The target is a bacterial GyrI-like domain-containing protein: MSDEQSSRRRVRVDGDTRPKTPDPAPSEPLCECPHLDAEDWHEVESDWSDIQFIRGSLPAVAGVPVGYQSIRGKLRKRAEAAGAVIPEDAMLLLGEGRLRRPVLLEVETDGAHPGIEMPGGFAWTRLLPAHFGAMKGLMRETKEQAKEKYGREPDEMWVWYLTCSECSEPREWETLFVAHYRPD

The starting design is a 63-residue minibinder: MTERERLIDIARAALRALGQSDEEFEEFIAAVRADSTEENFEQKLAIYLMLLGVELLRALRAR

Here is the predicted structure of the unmutated complex.
Amino acid sequence: MSDEQSSRRRVRVDGDTRPKTPDPAPSEPLCECPHLDAEDWHEVESDWSDIQFIRGSLPAVAGVPVGYQSIRGKLRKRAEAAGAVIPEDAMLLLGEGRLRRPVLLEVETDGAHPGIEMPGGFAWTRLLPAHFGAMKGLMRETKEQAKEKYGREPDEMWVWYLTCSECSEPREWETLFVAHYRPD
Amino acid sequence: MTERERLIDIARAALRALGQSDEEFEEFIAAVRADSTEENFEQKLAIYLMLLGVELLRALRAR
């Protein structure tokens, strides 16, 4: 048994040996995509008082982001130039938009920095498979459930696509839906 | 004119019709290239052009 303490915990598979023939060893990761624990993220409220982001944006077509594979690297470089550190499994959040989507990359700094945002408040999140065609409905459902739970519309909605082209199908396009409420 | 150049020209016209600037168009092309290989760039751009068509139809219905 291991002591797990982070909502960003990555599950490691032990025993990279060949005792089992028919199953491929899960010790060979296809990618560096994060694995979130549902107990920490599904229908969970999190305090955003100390969470920091660097903001960017992406072009989109019909809401489909373009350049998603490269935006993390671009934002990482800007954050590092500003003296910020990128945590392991940093959130990469995409906002709503049809031709342009705002992007937030989670960063850590020791103090106030120009260009680093601290939105504050709290977020309520849902960790769900987001099969093709389901995204719009799941977003609407998340807004409605958040509104019912907190008595008002979220101030912002974000998504974190947790998979890439290599792992999307086996992971069922796992996605984190984020309803953010600013501080009063 | 090459197929690539033709697709890029169509994309430019479509984005302009949707109110995007020349700078936003260049950023779009750069973003498509960043997500592409030399072998699949035209294919990926064509897929995005189909989606741009959807946006153009939506814009026409909003008028």

The site centres on a largely nonpolar stretch of the target, running from Pro59 on a strand through loop residues Val61, Ala62, Val64, Pro65, Val66 and Gly67 into a helix at Tyr68. Nearby, the target's Leu99 lies between two positive charges, Arg98 and Arg100. The binder meets this surface mainly with its second and third helices.

Every structure and outcome here is computed, and none is measured in an assay. Each candidate carries replacements in the binder and is compared with the baseline, the best design up to that point.

## Candidate 1: Ala31 and Met50

The first candidate has glycine in place of Ala31 and valine in place of Met50, and the prediction is enhanced binding. Ala31, on helix 2, rests against the target's Pro59 and Val66, whereas glycine only grazes Val66 and Gly67. The binder's Tyr48 gains a hydrogen bond to the backbone of target Pro65, while its Phe28 and Val32 lose contact with target Pro59 and Val66, respectively.

Removing a methyl group may let the helices settle differently against the loop. Position 50, on helix 3, has no lasting contact in either form, but the two effects are not separated. Both replacements enter the baseline.

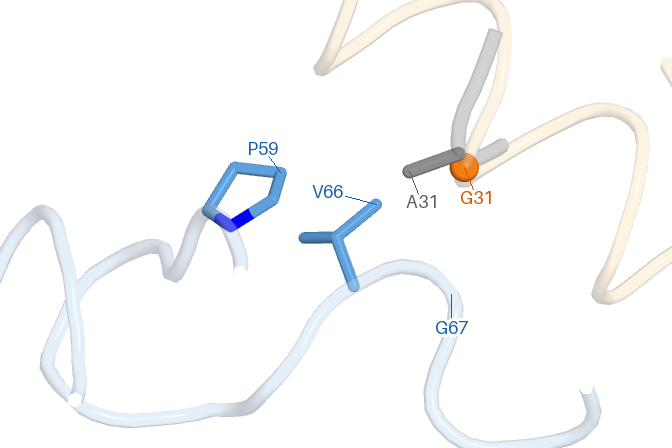
Glycine in place of Ala31, with the old side chain in gray, the new residue in orange and the target's Pro59, Val66 and Gly67 in blue. The close-ups each come from a single predicted structure, whose polar contacts are dashed; the discussion ignores those that don't recur across predictions.

## Candidate 2: Ile47

Here phenylalanine in place of Ile47 raises predicted binding. The isoleucine, on helix 3, makes no consistent contact, while the longer aromatic side chain just reaches the target's Val64. It may extend the nonpolar face or steady the helix, though so light a touch hardly explains the gain. Phe47 is carried forward.

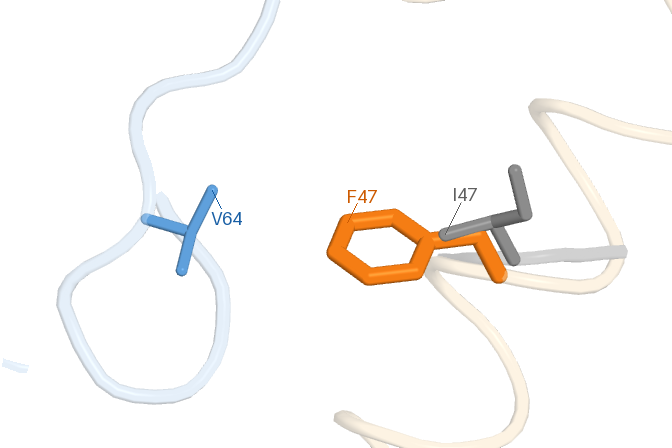
Phenylalanine in place of Ile47, beside the target's Val64.

## Candidate 3: Gly31

Serine in place of Gly31 merits a look, as it is predicted to impair binding severely. Serine presses against the target's Pro59 and Val66, and the binder's Val32 regains its contact with Val66, much as with the original alanine. More contact need not mean a better fit: a side chain here probably holds helix 2 away from its preferred seat. Glycine stays.

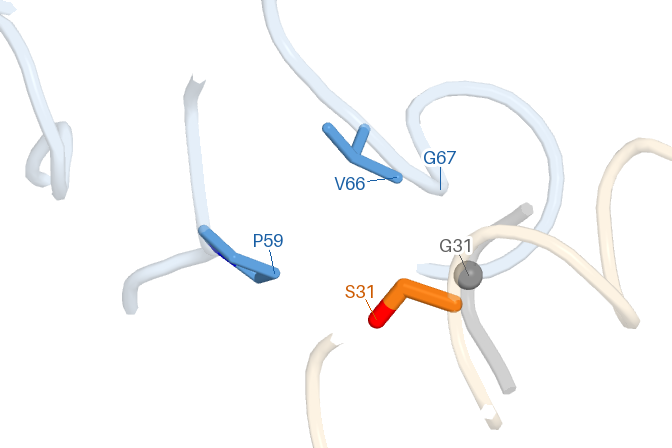
Serine in place of Gly31, with the target's Pro59, Val66 and Gly67.

## Candidate 4: Gln20 and Tyr48

Evaluated together, leucine in place of Gln20 and phenylalanine in place of Tyr48 greatly hurt computed binding. Loop position 20 only brushes the target's Leu99 in either form. On helix 3, phenylalanine keeps tyrosine's contacts with target Val61 and Val66 and adds Val64, but has no hydroxyl to bond to the Pro65 backbone. That loss is a plausible cause, although it is not isolated and the binder's Asp35 gains a bond to the backbone of target Gln69. Neither replacement is kept.

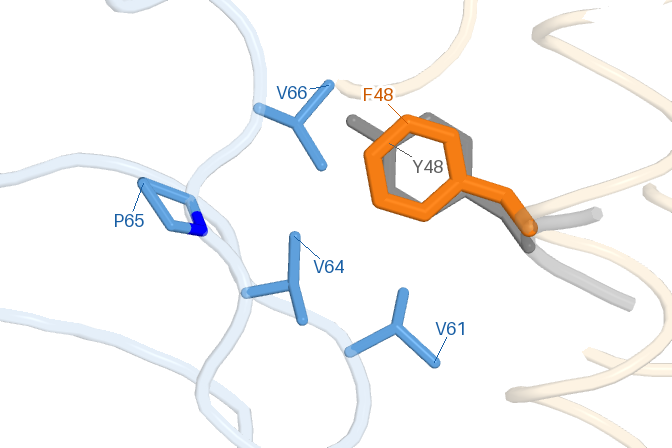
Phenylalanine in place of Tyr48, with the target's Val61, Val64, Pro65 and Val66.

## Candidate 5: Glu27 and Asp35

In predicted binding, the variant with lysine in place of both Glu27 and Asp35 is greatly impaired. In the baseline, these helix 2 acids have different jobs: Glu27 lies against the target's Pro59 and forms a salt bridge with Arg100, while Asp35 hydrogen-bonds to the target backbone at Gly67 and Tyr68. The variant cannot be placed reliably. Lysine would be expected to repel arginine and cannot accept bonds from backbone amides, so either reversal could be responsible. The baseline stands.

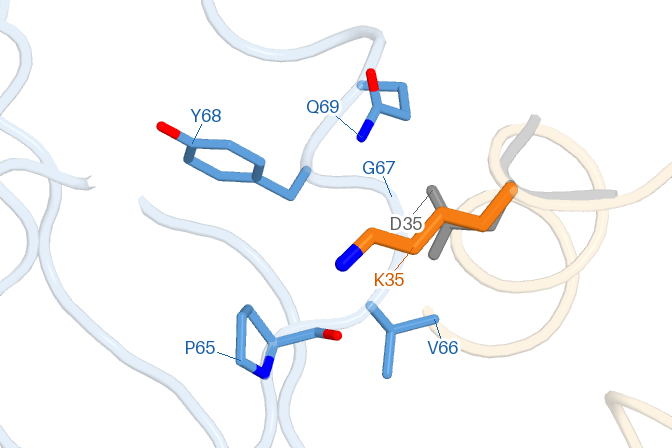
Lysine in place of Asp35, laid onto the earlier design's pose beside the target's Gly67, Tyr68 and Gln69.

## Candidate 6: Glu23

With aspartate in place of Glu23, the binder is predicted to be about on par with the baseline. This helix 2 replacement shortens the side chain and preserves its charge, and neither acid holds a contact with the target. Glu23 is retained.

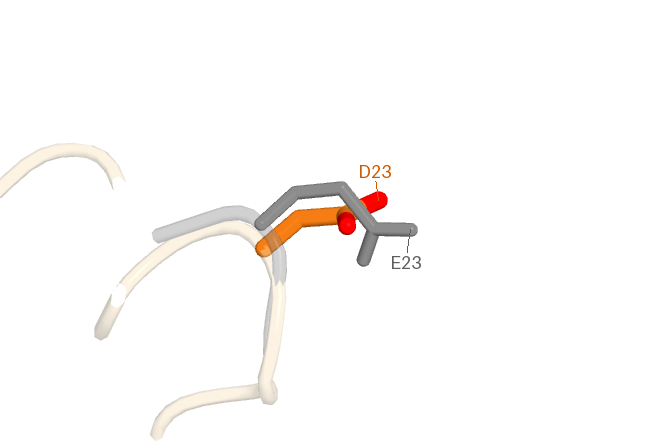
Aspartate in place of Glu23, with no target residue near enough to draw.

## Candidate 7: Leu18 and Ala34

This candidate has histidine in place of Leu18 and leucine in place of Ala34, and the prediction is much reduced binding. Leu18, on helix 1, meets the target's Leu99, while Ala34, on helix 2, skims target Gln69 and Ser70. The new arrangement is uncertain. Histidine may be too polar for the first spot, or leucine too bulky for the second, and neither is adopted.

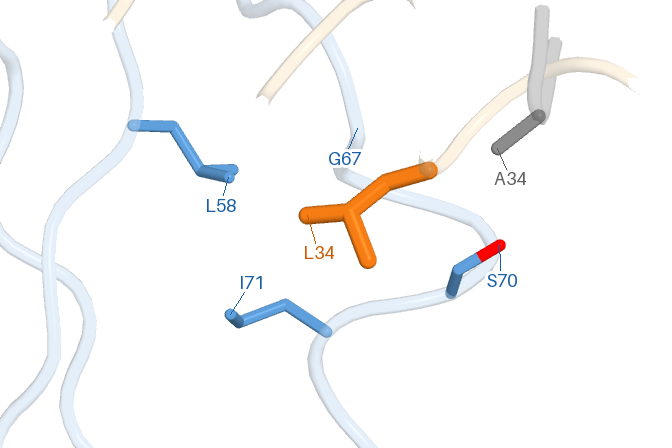
Leucine in place of Ala34, with the target's Leu58, Gly67, Ser70 and Ile71.

## Candidate 8: Asp35 and Leu51

Here glutamate in place of Asp35 and alanine in place of Leu51 sharply lower predicted binding, leaving no dependable model of the complex. Glutamate keeps the charge, but its extra methylene could misalign the bonds to the target's Gly67 and Tyr68. Alanine removes most of a helix 3 side chain that covers target Val61, Ala62 and Val64. Either change could matter, and both are dropped.

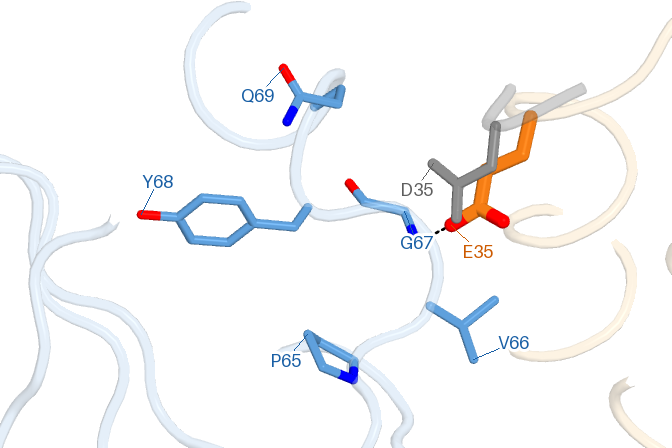
Glutamate in place of Asp35, with the target's Gly67, Tyr68 and Gln69.

## Candidate 9: Phe28 and Leu52

Leucine in place of Phe28 with tryptophan in place of Leu52 is an instructive pair, predicted to weaken binding greatly. Both original residues touch the target's Val61, from helices 2 and 3, and Phe28 also reaches target Val66. The variant's contacts are unresolved, but since both positions remain hydrophobic, the result suggests that shape matters around Val61. The baseline is unchanged.

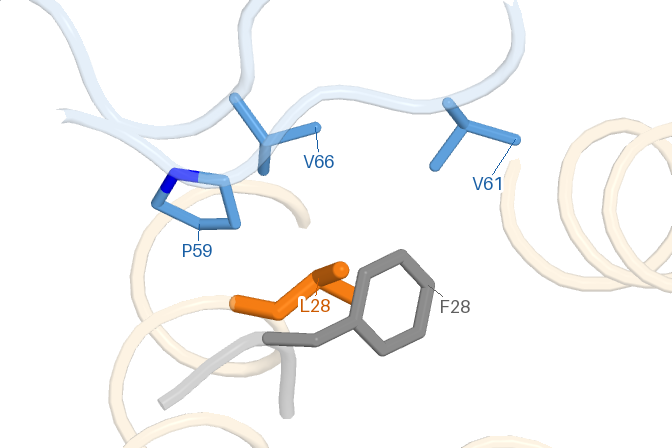
Leucine in place of Phe28, with the target's Pro59, Val61 and Val66.

## Candidate 10: Leu18 and Leu52

On evaluation, alanine in place of both Leu18 and Leu52 badly hurts computed binding, and the binder has no well-defined position. The leucines lie against the target's Leu99 and Val61, respectively. Trimming them probably sacrifices buried nonpolar surface and may loosen the binder's own helical packing. Both leucines remain.

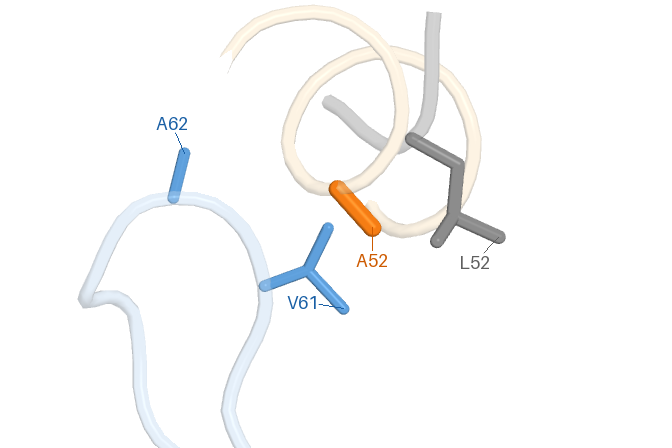
Alanine in place of Leu52, laid onto the earlier design's pose beside the target's Val61 and Ala62.

## Candidate 11: Gly53

As for predicted binding, the variant with arginine in place of Gly53 is essentially unchanged. Neither residue engages the target steadily, which may be why this helix 3 position accepts a large, charged side chain. The replacement is not carried forward.

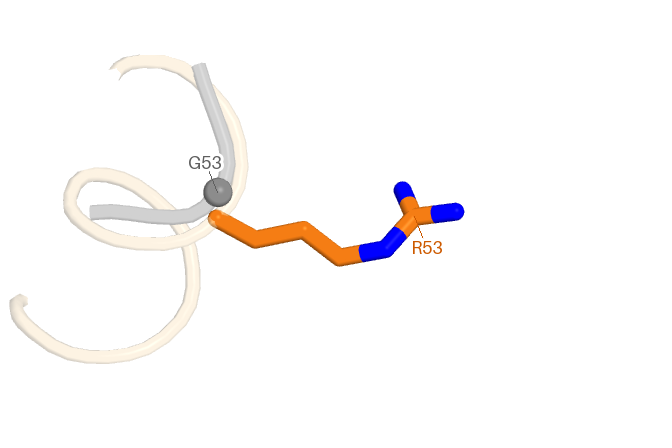
Arginine in place of Gly53, with no target residue close enough to show.

## Candidate 12: Glu27 and Leu51

With serine in place of Glu27 and alanine in place of Leu51, the design is expected to bind far more poorly than the baseline. No trustworthy pose emerges. Serine cannot supply the salt bridge to the target's Arg100, and alanine presumably leaves target Val61 and Val64 less covered. The share of each is unknown, and neither is kept.

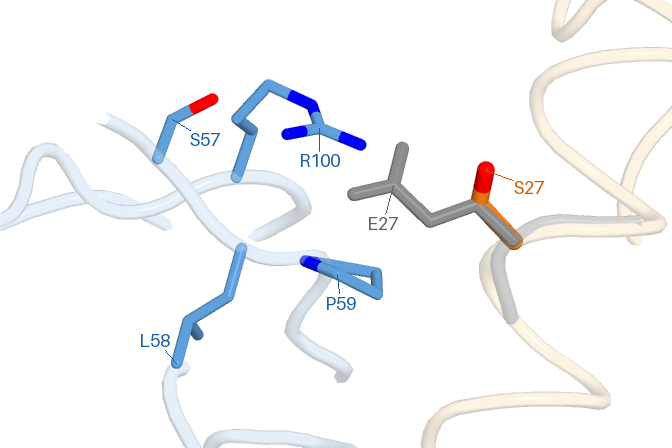
Serine in place of Glu27, laid onto the earlier design's pose near the target's Pro59 and Arg100.

## Candidate 13: Glu24

For isoleucine in place of Glu24, the prediction is greatly reduced binding. The glutamate, on helix 2, has no persistent target contact, and isoleucine only grazes the target's Arg100, so the contacts do not explain the loss. Longer-range attraction between the acid and that arginine is one possibility. Glu24 stays.

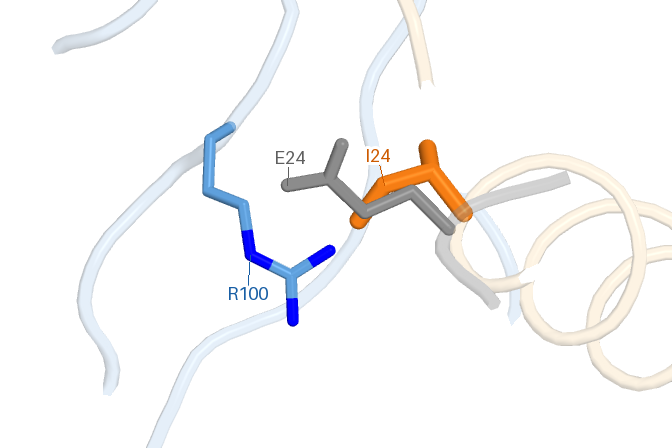
Isoleucine in place of Glu24, with the target's Arg100.

## Candidate 14: Arg33

Here serine in place of Arg33 keeps predicted binding roughly steady. This helix 2 position has no regular partner on the target before or after, consistent with its length and charge being dispensable. The baseline keeps arginine.

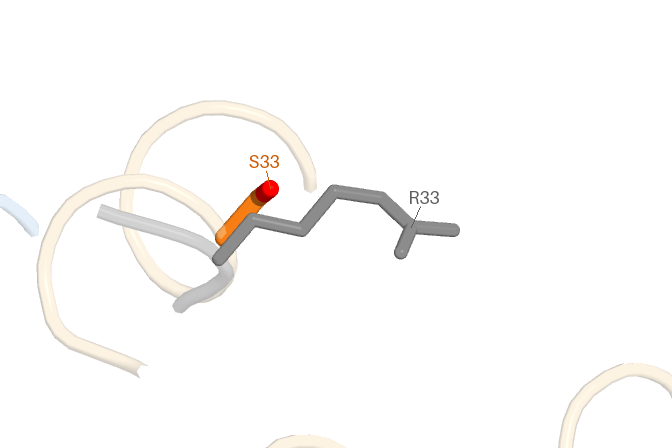
Serine in place of Arg33, with no target residue within drawing range.

## Candidate 15: Gly31 and Leu52

Alanine in place of Gly31 with phenylalanine in place of Leu52 deserves attention, since the pair strongly impairs modelled binding. The variant's placement is in doubt. The restored methyl group may obstruct the approach to the target's Val66, as serine seems to, while the ring may crowd target Val61. Neither effect is isolated, and the pair is set aside.

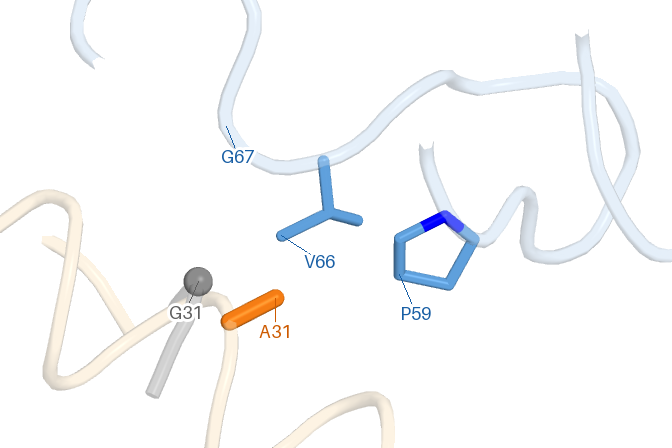
Alanine in place of Gly31, with the target's Pro59, Val66 and Gly67.

## Candidate 16: Glu55

Evaluated alone, tyrosine in place of Glu55 hurts predicted binding severely. From helix 3, glutamate bonds to the backbone of the target's Ala62, forms a salt bridge with Arg98, and rests against both residues and Leu99. Tyrosine keeps only a packing contact with Arg98.

The change also spreads: binder Tyr48 loses its bond to target Pro65, and binder Arg58 leaves its like-charged neighbour, target Arg98, although binder Phe28 regains target Pro59. The carboxylate appears to help position the whole helix, and Glu55 is retained.

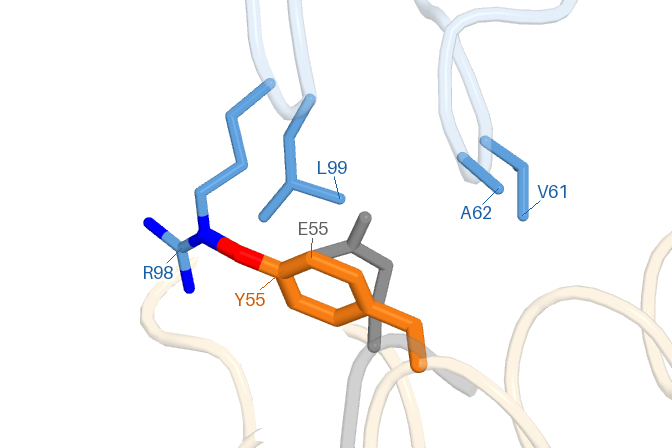
Tyrosine in place of Glu55, with the target's Val61, Ala62, Arg98 and Leu99.

## Candidate 17: Gln20 and Leu51

In computed binding, the variant with histidine in place of Gln20 and alanine in place of Leu51 is heavily impaired, and its contacts cannot be assigned. Gln20 only skims the target's Leu99, whereas Leu51 sits on the nonpolar loop. Every candidate with Ala51 fares far worse, which points to the lost leucine, though each carries a second replacement. The baseline holds.

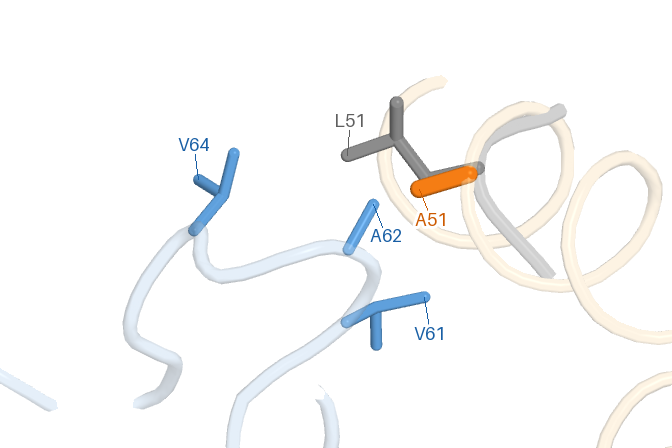
Alanine in place of Leu51, laid onto the earlier design's pose beside the target's Val61, Ala62 and Val64.

## Candidate 18: Leu18 and Glu55

With methionine in place of Leu18 and leucine in place of Glu55, the design is predicted to be a much poorer binder than the baseline, with no reliable bound arrangement. Methionine offers the target's Leu99 a more flexible nonpolar partner. Leucine, like tyrosine, lacks the carboxylate that engages target Ala62 and Arg98, making it the likelier cause, although methionine may contribute. Neither is adopted.

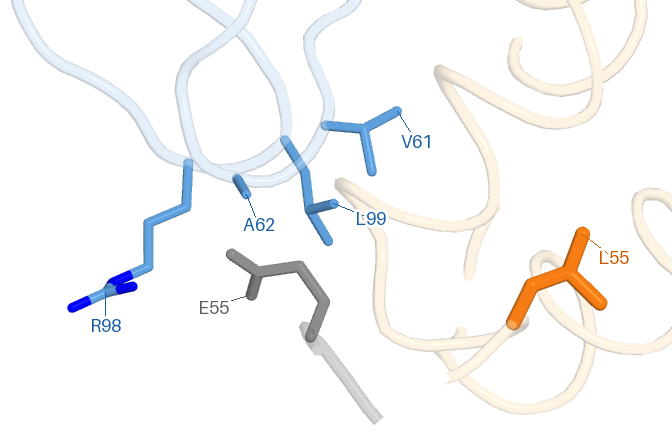
Leucine in place of Glu55, laid onto the earlier design's pose with the target's Ala62, Arg98 and Leu99.

## The resulting design

The best design overall is candidate 2, which carries Gly31, Phe47 and Val50. Its interface is modelled with confidence, and its predicted binding is far better than that of the starting design.

Its sequence is: MTERERLIDIARAALRALGQSDEEFEEFIAGVRADSTEENFEQKLAFYLVLLGVELLRALRAR

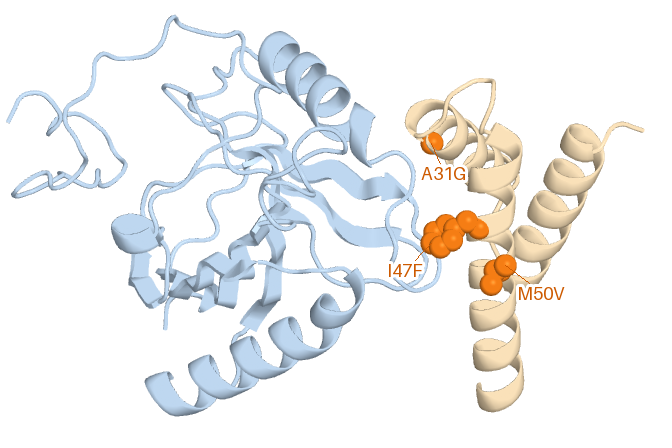
The whole final complex, with the target in pale blue, the binder in pale orange and the side chains that differ from the start as orange spheres.

Against this target, the predictions favor a closely fitted nonpolar face. The binder's Phe28, Tyr48, Leu51 and Leu52 surround the target's Val61 and nearby loop residues, with binder Phe47 at the rim and Leu18 against target Leu99. Position 31 does best as glycine, apparently because the loop leaves little room.

Around that face, the predictions favor specific polar partners: Glu55 for the target's Ala62 backbone and Arg98, Asp35 for the backbone of Gly67 and Tyr68, the Tyr48 hydroxyl for the backbone of Pro65, and Glu27 for Arg100. Single replacements support Gly31, Phe47, Glu55 and the outlying Glu24, while the other preferences rest on contacts and paired changes. Positions 23, 33 and 53 tolerate the replacements tried. The predictions argue against adding a side chain at position 31, removing or reversing the acids at and near the interface, dropping the tyrosine hydroxyl, or resizing the nonpolar residues around the target's Val61.